Scientist: The target is a bacterial DUF1871 domain-containing protein: MSSLDEELYRRTDEVLHYLWDPVGVAGIPGARDEYDAYIPQVFSLLKAGAGADEIADYLTEVATQSMGLGHNRERDRQIADLLLEWKAKIFET

The starting antibody Fv is: VH: EVQLVESGGGLVQPGGSLRLSCAASGFTFYLYGMSWVRQAPGKGLEWVSVILVNGNTHYADSVKGRFTISRHNSKNTLYLQMNSLRAEDTAVYYCARDTGAPFVWGQGTTVTVSS VL: DIVMTQSPSFLSASVGDRVTITCRASQGVFFNWLAWYQQKPGKAPKLLIYAAKNRQSGVPSRFSGSGSGTEFTLTISSLQPEDFATYYCQQHNDFPIATFGQGTKLEIK

Where do they meet?

Colleague: On a mostly helical site. The heavy chain covers target residues from Gln41 to Glu61, while the light chain reaches Met1, Tyr9 and the area around Phe43. Numbering is sequential along each chain, and residues without a heavy-chain or light-chain label are the target's. These structures and binding effects, however plausible, are computed rather than measured.

Scientist: Heavy-chain His58 has no lasting contact, and heavy-chain Thr99 grazes Pro40, Gln41 and Ser44. Should the heavy-chain His58Tyr and Thr99Asn mutant bind worse than the start?

Colleague: Yes, it is predicted to bind worse. Neither new side chain engages firmly, and light-chain Phe30 and Asn32 lose hold of Tyr9, which may explain the decline. The start remains the running best.

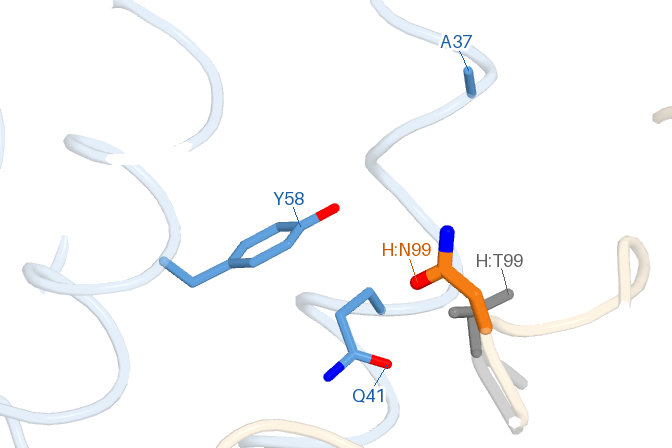
Heavy-chain Thr99Asn, with the old side chain gray, the new one orange, and target Ala37, Gln41 and Tyr58 blue. Each close-up shows one of several predicted models, with close polar atoms joined by dashes; a bond that most other predictions lack is treated as absent in the text.

Scientist: Heavy-chain Tyr30 hydrogen-bonds to Asp57, and light-chain Asn93 rests against Met1. Rate heavy-chain Tyr30Asp with light-chain Asn93Phe as positive, negative or null for affinity.

Colleague: Strongly negative, by prediction. No reliable binding arrangement emerges. An aspartate facing Asp57 could replace a hydrogen bond with repulsion, though either mutation may be responsible.

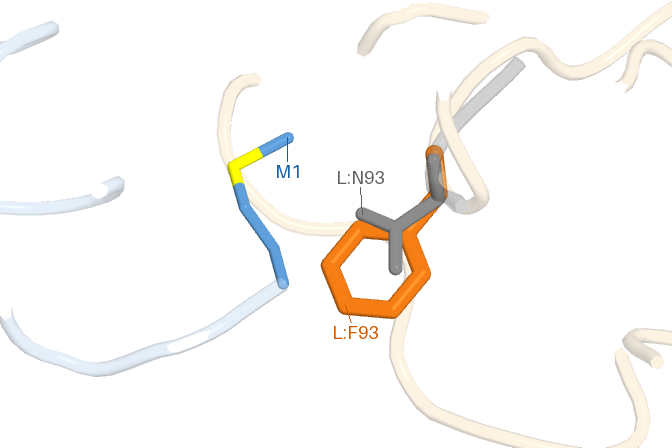
Light-chain Asn93Phe beside target Met1.

Scientist: Light-chain Trp33 lies against Met1, Tyr9 and Phe43. Would light-chain Trp33Gln, with Thr99Asn at that loosely touching heavy-chain position, mature affinity?

Colleague: No, it erodes predicted affinity. Heavy-chain Asn99 now meets Gln41 and Ser44, with a backbone hydrogen bond to the latter, but light-chain Gln33 only brushes Phe43, and light-chain Asn32 loses its bond to Tyr9. The losses around Tyr9 may outweigh the packing gained elsewhere.

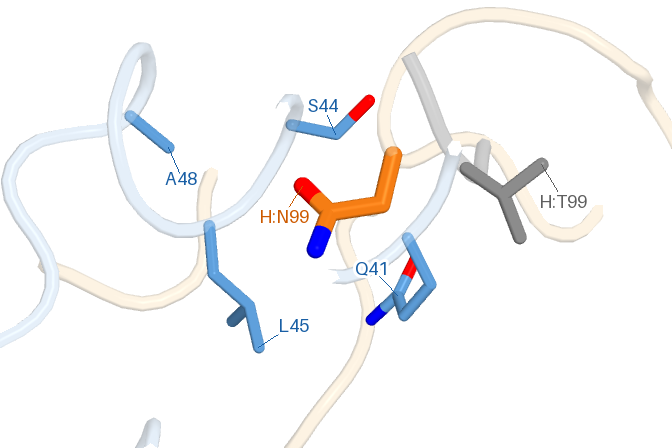
Heavy-chain Thr99Asn near target Gln41, Ser44, Leu45 and Ala48, with the old binder laid onto the new pose.

Scientist: Heavy-chain Gly100 skims Pro40, Gln41 and Ser44, while light-chain Asn32 hydrogen-bonds to Tyr9. Is binding gained or reduced with heavy-chain Gly100Tyr and light-chain Asn32Ala?

Colleague: Neither; modelled binding is about unchanged, so the start stays. The new tyrosine reaches Phe43, Ser44 and Lys47, while the alanine touches Tyr9 without bonding. Added packing may offset the lost bond and contacts lost elsewhere.

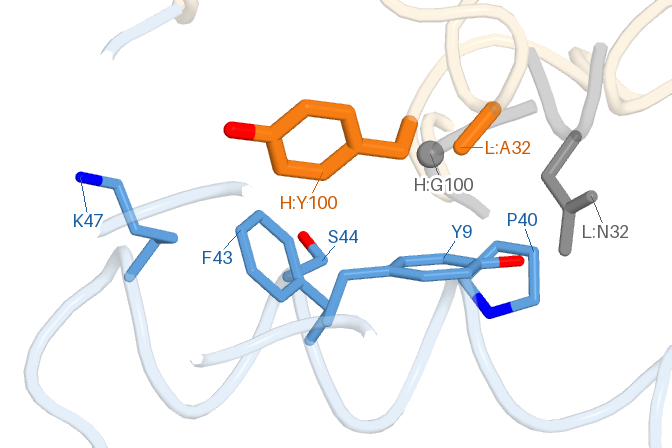
Heavy-chain Gly100Tyr and light-chain Asn32Ala among target Tyr9, Phe43, Ser44 and Lys47.

Scientist: Heavy-chain Asn54 sits against Ala48 and hydrogen-bonds to its backbone. Categorise heavy-chain Asn54Tyr with light-chain Trp33Thr, which replaces the rings on Met1, Tyr9 and Phe43: affinity-enhancing, reducing or neutral.

Colleague: Sharply affinity-reducing in the prediction. The complex is too uncertain to read, but tyrosine may fit poorly where a small amide bonds to the loop, and threonine offers little packing surface.

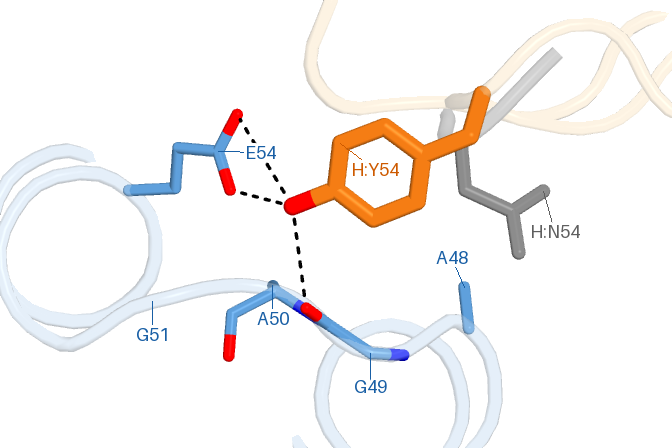
Heavy-chain Asn54Tyr beside target Ala48, Gly49, Ala50 and Glu54.

Scientist: How do heavy-chain Pro102Asn and light-chain Trp33Gln and Ala98Thr affect recognition? Only the tryptophan has steady contacts, again with Met1, Tyr9 and Phe43.

Colleague: Predicted recognition improves, and all three enter the running best. Light-chain Gln33 hydrogen-bonds to Tyr9 in place of light-chain Asn32, and light-chain Phe31 gains Glu6. The same glutamine appears in an earlier, poorer mutant, so its companions may help indirectly by reshaping the loops.

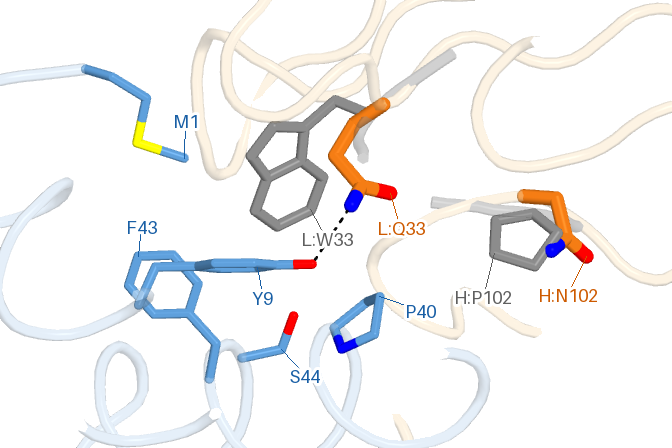
Light-chain Trp33Gln and heavy-chain Pro102Asn with target Met1, Tyr9, Pro40 and Phe43.

Scientist: Light-chain Phe95 touches Met1, Ser44 and Lys47, and heavy-chain Asn54 still bonds to Ala48. Should heavy-chain Asn54Val with light-chain Phe95Ser bind worse than the running best?

Colleague: Yes, far worse is the expectation. Valine touches Ala48 without the hydrogen bond, and serine scarcely reaches Ser44. Losing both a polar anchor and a broad aromatic surface probably accounts for it.

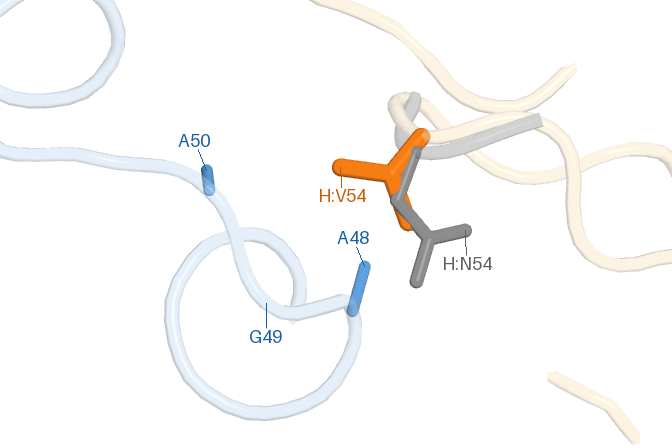
Heavy-chain Asn54Val beside target Ala48, Gly49 and Ala50.

Scientist: Heavy-chain Tyr32 leans on Gln41 and Tyr58; light-chain Phe30 covers Met1, Asp5, Glu6 and Tyr9. How would you rate heavy-chain Tyr32Leu with light-chain Phe30Tyr?

Colleague: Most likely very negative for predicted affinity. There is no dependable model of the contacts. Leucine may be a poor substitute for the ring against Gln41, but the two mutations cannot be separated.

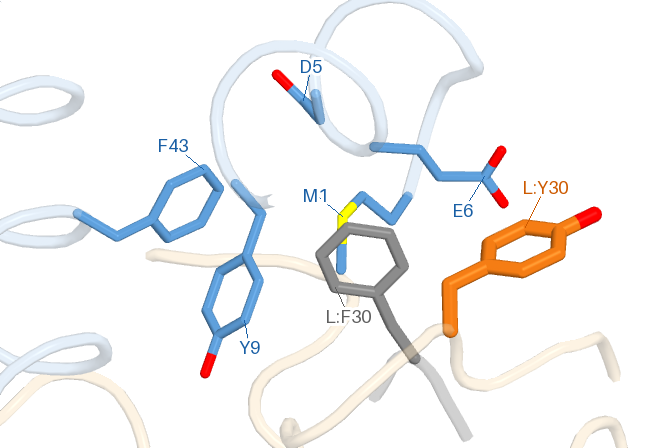
Light-chain Phe30Tyr among target Met1, Asp5, Glu6 and Tyr9.

Scientist: Heavy-chain Ala101 touches Pro40, and light-chain Phe30 covers that same patch from Met1 to Tyr9. Would heavy-chain Ala101Asp with light-chain Phe30Ile count as affinity-maturing?

Colleague: Yes, it matures computed affinity, and both carry forward. Aspartate keeps Pro40, isoleucine keeps only Glu6, and heavy-chain Tyr30 gains Glu54. These contacts do not readily explain the improvement.

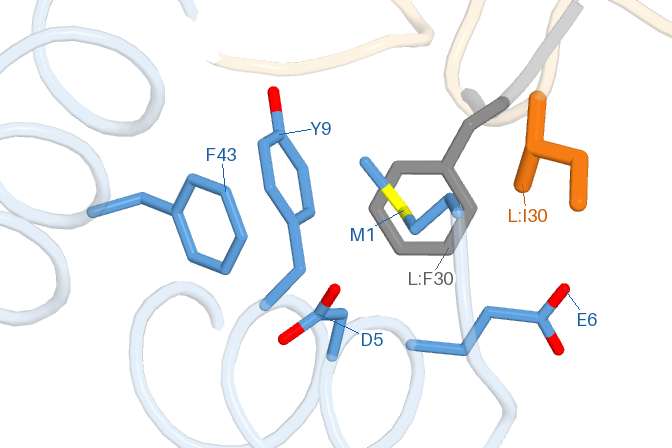
Light-chain Phe30Ile among target Met1, Asp5, Glu6 and Tyr9.

Scientist: Heavy-chain Tyr30 now meets Glu54 and Asp57, heavy-chain Thr99 bonds backbone to backbone with Gln41, and light-chain Phe31 covers Met1, Glu6 and Tyr9. Is binding gained or reduced with heavy-chain Tyr30Met and Thr99Val plus light-chain Phe31Met?

Colleague: Greatly reduced, the prediction says, and the antibody's placement is uncertain. Methionine cannot replace the hydroxyl's bond to Asp57, and losing the light-chain ring may add to the cost.

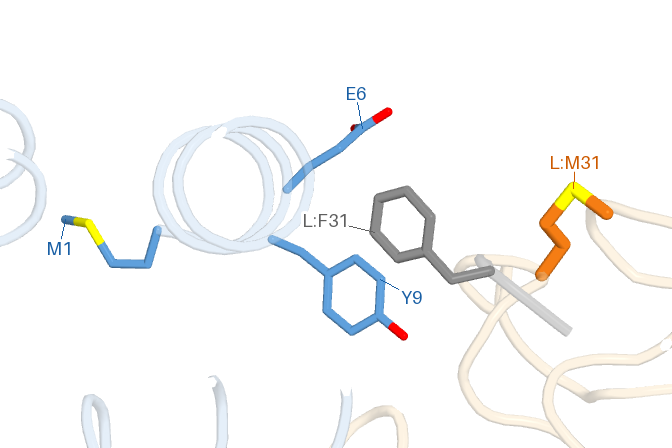
Light-chain Phe31Met with target Met1, Glu6 and Tyr9.

Scientist: Heavy-chain Tyr32 rests on Gln41 and Tyr58, and heavy-chain Gly100 grazes Pro40, Gln41 and Ser44. Which category fits heavy-chain Tyr32Asn with Gly100Lys?

Colleague: Heavily affinity-reducing, as modelled. No trustworthy complex forms. Since heavy-chain position 100 accommodates tyrosine in another mutant, size alone seems an unlikely cause; the added charge or the missing ring is more plausible.

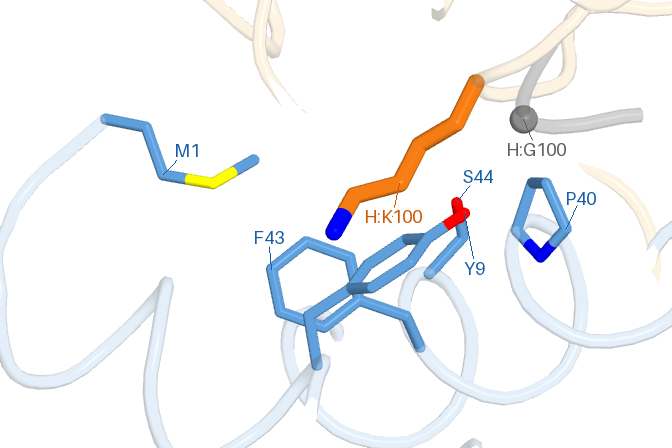
Heavy-chain Gly100Lys, laid onto the earlier design's pose, near target Tyr9, Pro40, Phe43 and Ser44.

Scientist: Heavy-chain Leu31 nestles among Glu54, Asp57 and Tyr58, with a backbone hydrogen bond to Gln41. What happens to recognition with heavy-chain Leu31Arg and light-chain Phe31Met, which replaces the ring over Met1, Glu6 and Tyr9?

Colleague: Predicted recognition suffers badly, leaving the contacts unresolved. Despite the nearby acids, the leucine's niche may need compact hydrophobic packing. The light-chain methionine also appears in another poor mutant, however, and could be the cause.

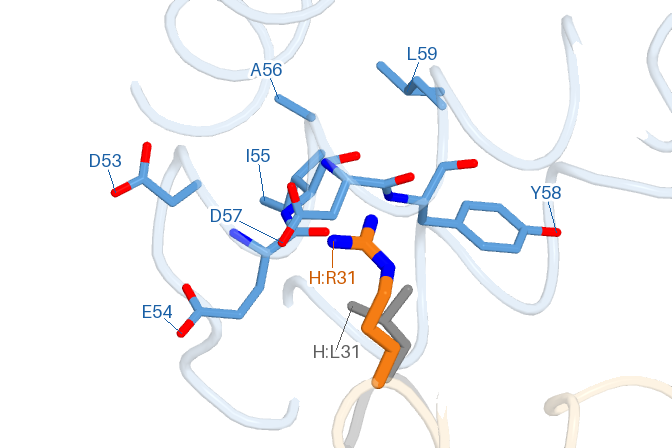
Heavy-chain Leu31Arg, laid onto the earlier design's pose, near target Glu54, Asp57 and Tyr58.

Scientist: Heavy-chain Tyr30 touches Glu54 and bonds to Asp57, while heavy-chain Asp98 hardly reaches Gln41. Should heavy-chain Tyr30Arg with Asp98Tyr bind worse than the running best?

Colleague: No, it is expected to bind better, and it becomes the running best. Arginine forms a salt bridge with Asp57, the new tyrosine lies against Ser44, and light-chain Phe95 gains Ala48, although heavy-chain Thr99 loses its backbone bond. Charge pairing and added packing may both contribute.

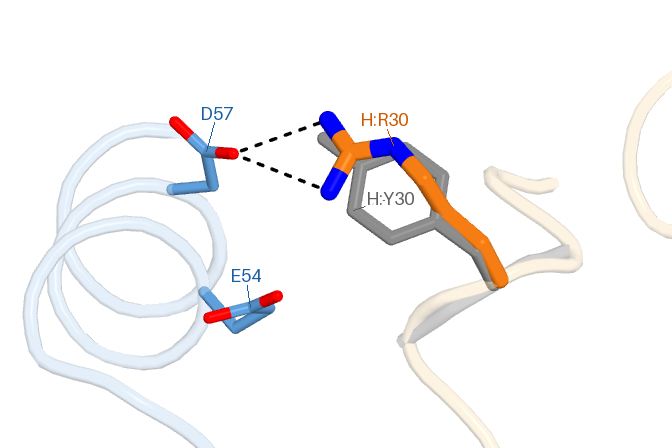
Heavy-chain Tyr30Arg with target Glu54 and Asp57.

Scientist: Rate heavy-chain Tyr32Met, Asn54Asp and Gly100Pro together. The old residues respectively touch Gln41, bond to Ala48, and skim Pro40 and Gln41.

Colleague: Strongly negative for computed affinity. Methionine keeps Gln41 and proline meets Pro40 and Ser44, but aspartate touches Ala48 without bonding, and light-chain Phe95 loses Ala48. The target backbone there probably wants a hydrogen-bond donor, which aspartate's side chain lacks.

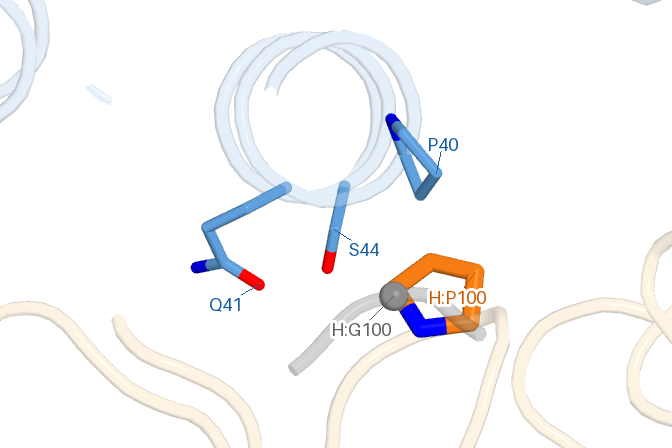
Heavy-chain Gly100Pro with target Pro40, Gln41 and Ser44.

Scientist: Would heavy-chain Asn54Met with Thr99Tyr mature affinity? They replace the amide bonded to Ala48 and a threonine brushing Pro40 and Gln41.

Colleague: No, predicted affinity erodes severely. The antibody shifts, methionine lies against Gly49 and Ala50, and light-chain Phe95 leaves Ala48. Tyrosine adds no firm contact, so apparently nothing repays the lost hydrogen bond.

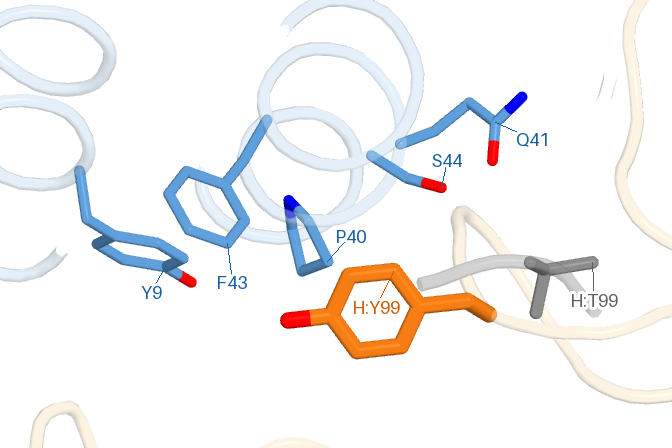
Heavy-chain Thr99Tyr near target Pro40, Gln41, Phe43 and Ser44.

Scientist: Is binding gained or reduced with heavy-chain Asn54Lys and Gly100Leu, replacing that same partner of Ala48 and the glycine skimming Pro40 and Gln41?

Colleague: Neither; it is predicted to stay about level, and the running best stands. Lysine reaches Gly49 and Ala50 and forms a salt bridge with Glu54, while leucine meets Pro40 and Phe43. Light-chain Phe31 gains Phe43, and light-chain Gln33 regains a bond to Tyr9. Together these may balance the contacts lost at Ala48.

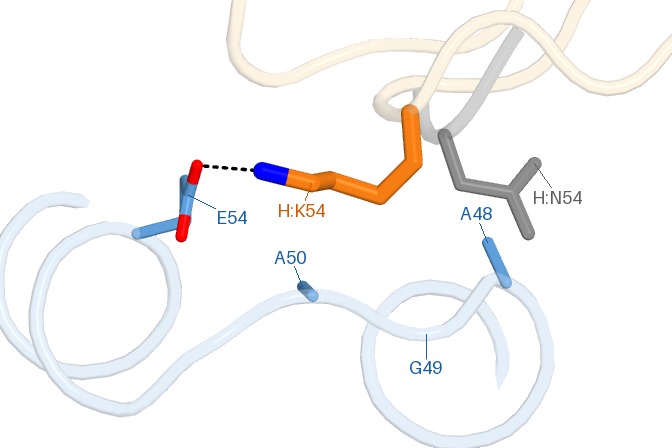
Heavy-chain Asn54Lys with target Ala48, Gly49, Ala50 and Glu54.

Scientist: Categorise heavy-chain Arg30Ser with Asn54Ile. The arginine pairs with Asp57, and the asparagine bonds to Ala48.

Colleague: Affinity-reducing by a wide predicted margin, with no convincing bound arrangement. Serine is short and uncharged, and isoleucine's side chain cannot hydrogen-bond, so both polar anchors are probably lost.

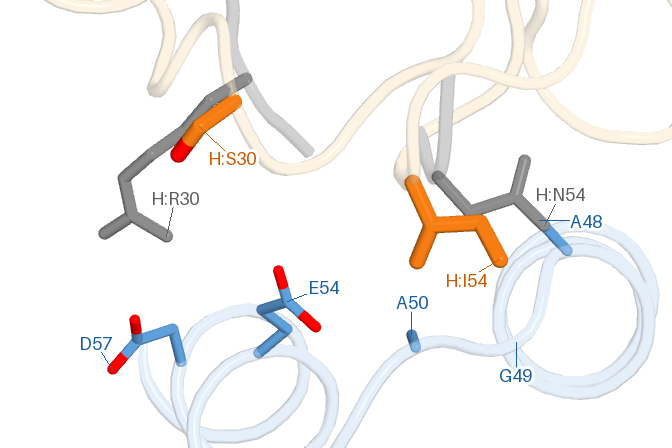
Heavy-chain Asn54Ile and Arg30Ser with target Ala48, Glu54 and Asp57.

Scientist: Heavy-chain Tyr32 rests on Gln41, and light-chain Ile30 on Met1 and Glu6. Help me understand how heavy-chain Tyr32Ile with light-chain Ile30Val affects recognition.

Colleague: Modelled recognition suffers greatly. Valine keeps both partners, but heavy-chain Ile32 only grazes Gln41. Light-chain Phe95 also loses Ala48, although heavy-chain Thr99 recovers its backbone bond. The missing tyrosine ring seems the likelier cause.

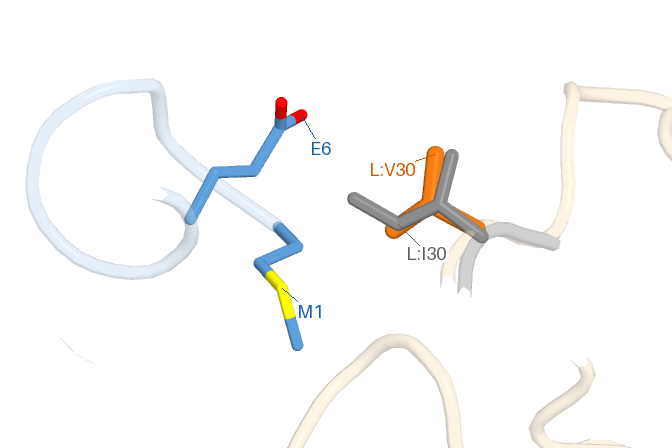
Light-chain Ile30Val with target Met1 and Glu6.

Scientist: Which design is best overall?

Colleague: The one carrying heavy-chain Tyr30Arg, Asp98Tyr, Ala101Asp and Pro102Asn with light-chain Phe30Ile, Trp33Gln and Ala98Thr. It is predicted to bind far better than the start, with a confidently modelled interface.

Its sequence is: VH: EVQLVESGGGLVQPGGSLRLSCAASGFTFRLYGMSWVRQAPGKGLEWVSVILVNGNTHYADSVKGRFTISRHNSKNTLYLQMNSLRAEDTAVYYCARYTGDNFVWGQGTTVTVSS VL: DIVMTQSPSFLSASVGDRVTITCRASQGVIFNQLAWYQQKPGKAPKLLIYAAKNRQSGVPSRFSGSGSGTEFTLTISSLQPEDFATYYCQQHNDFPITTFGQGTKLEIK

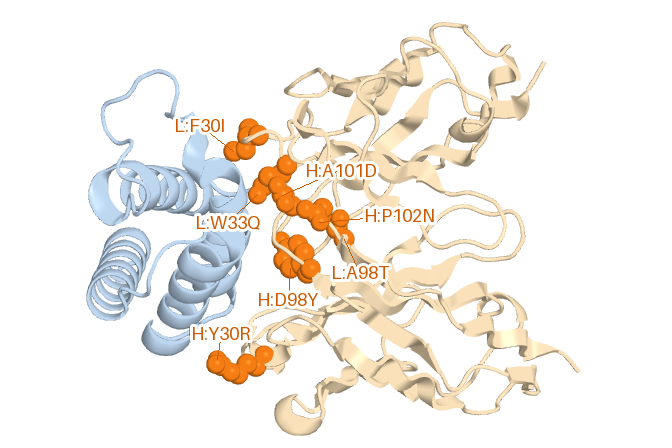
The whole final complex, with the target pale blue, the binder pale orange and side chains that differ from the start as orange spheres.

Scientist: So what does this target want from a binder?

Colleague: The predictions favor polar anchors around a packed centre, though mutations come in groups, so individual preferences are inferred. Heavy-chain Thr28 bonds to Glu61, heavy-chain Arg30 supplies a long, positive side chain for Asp57, and heavy-chain Asn54 offers an amide to the Ala48 backbone. Between them, hydrophobic heavy-chain Leu31, Leu52 and Val53 cover Tyr58, Ala48 and Leu45.

Aromatic rings suit much of the rest: heavy-chain Tyr32 on Gln41, heavy-chain Tyr98 on Ser44, light-chain Phe95 across Ser44, Lys47 and Ala48, and light-chain Phe31 over Met1, Glu6, Tyr9 and Arg10. Light-chain positions 30 and 33 can do without rings, and heavy-chain position 100 can accept tyrosine or leucine without evident net gain.

The predictions argue against replacing heavy-chain Leu31 or Tyr32, removing the rings of light-chain Phe31 or Phe95, or facing Asp57 with an acidic, short or nonpolar side chain at heavy-chain position 30. They also favor keeping heavy-chain Asn54: the only mutant that holds level without it has a lysine reaching Glu54 and extra packing elsewhere.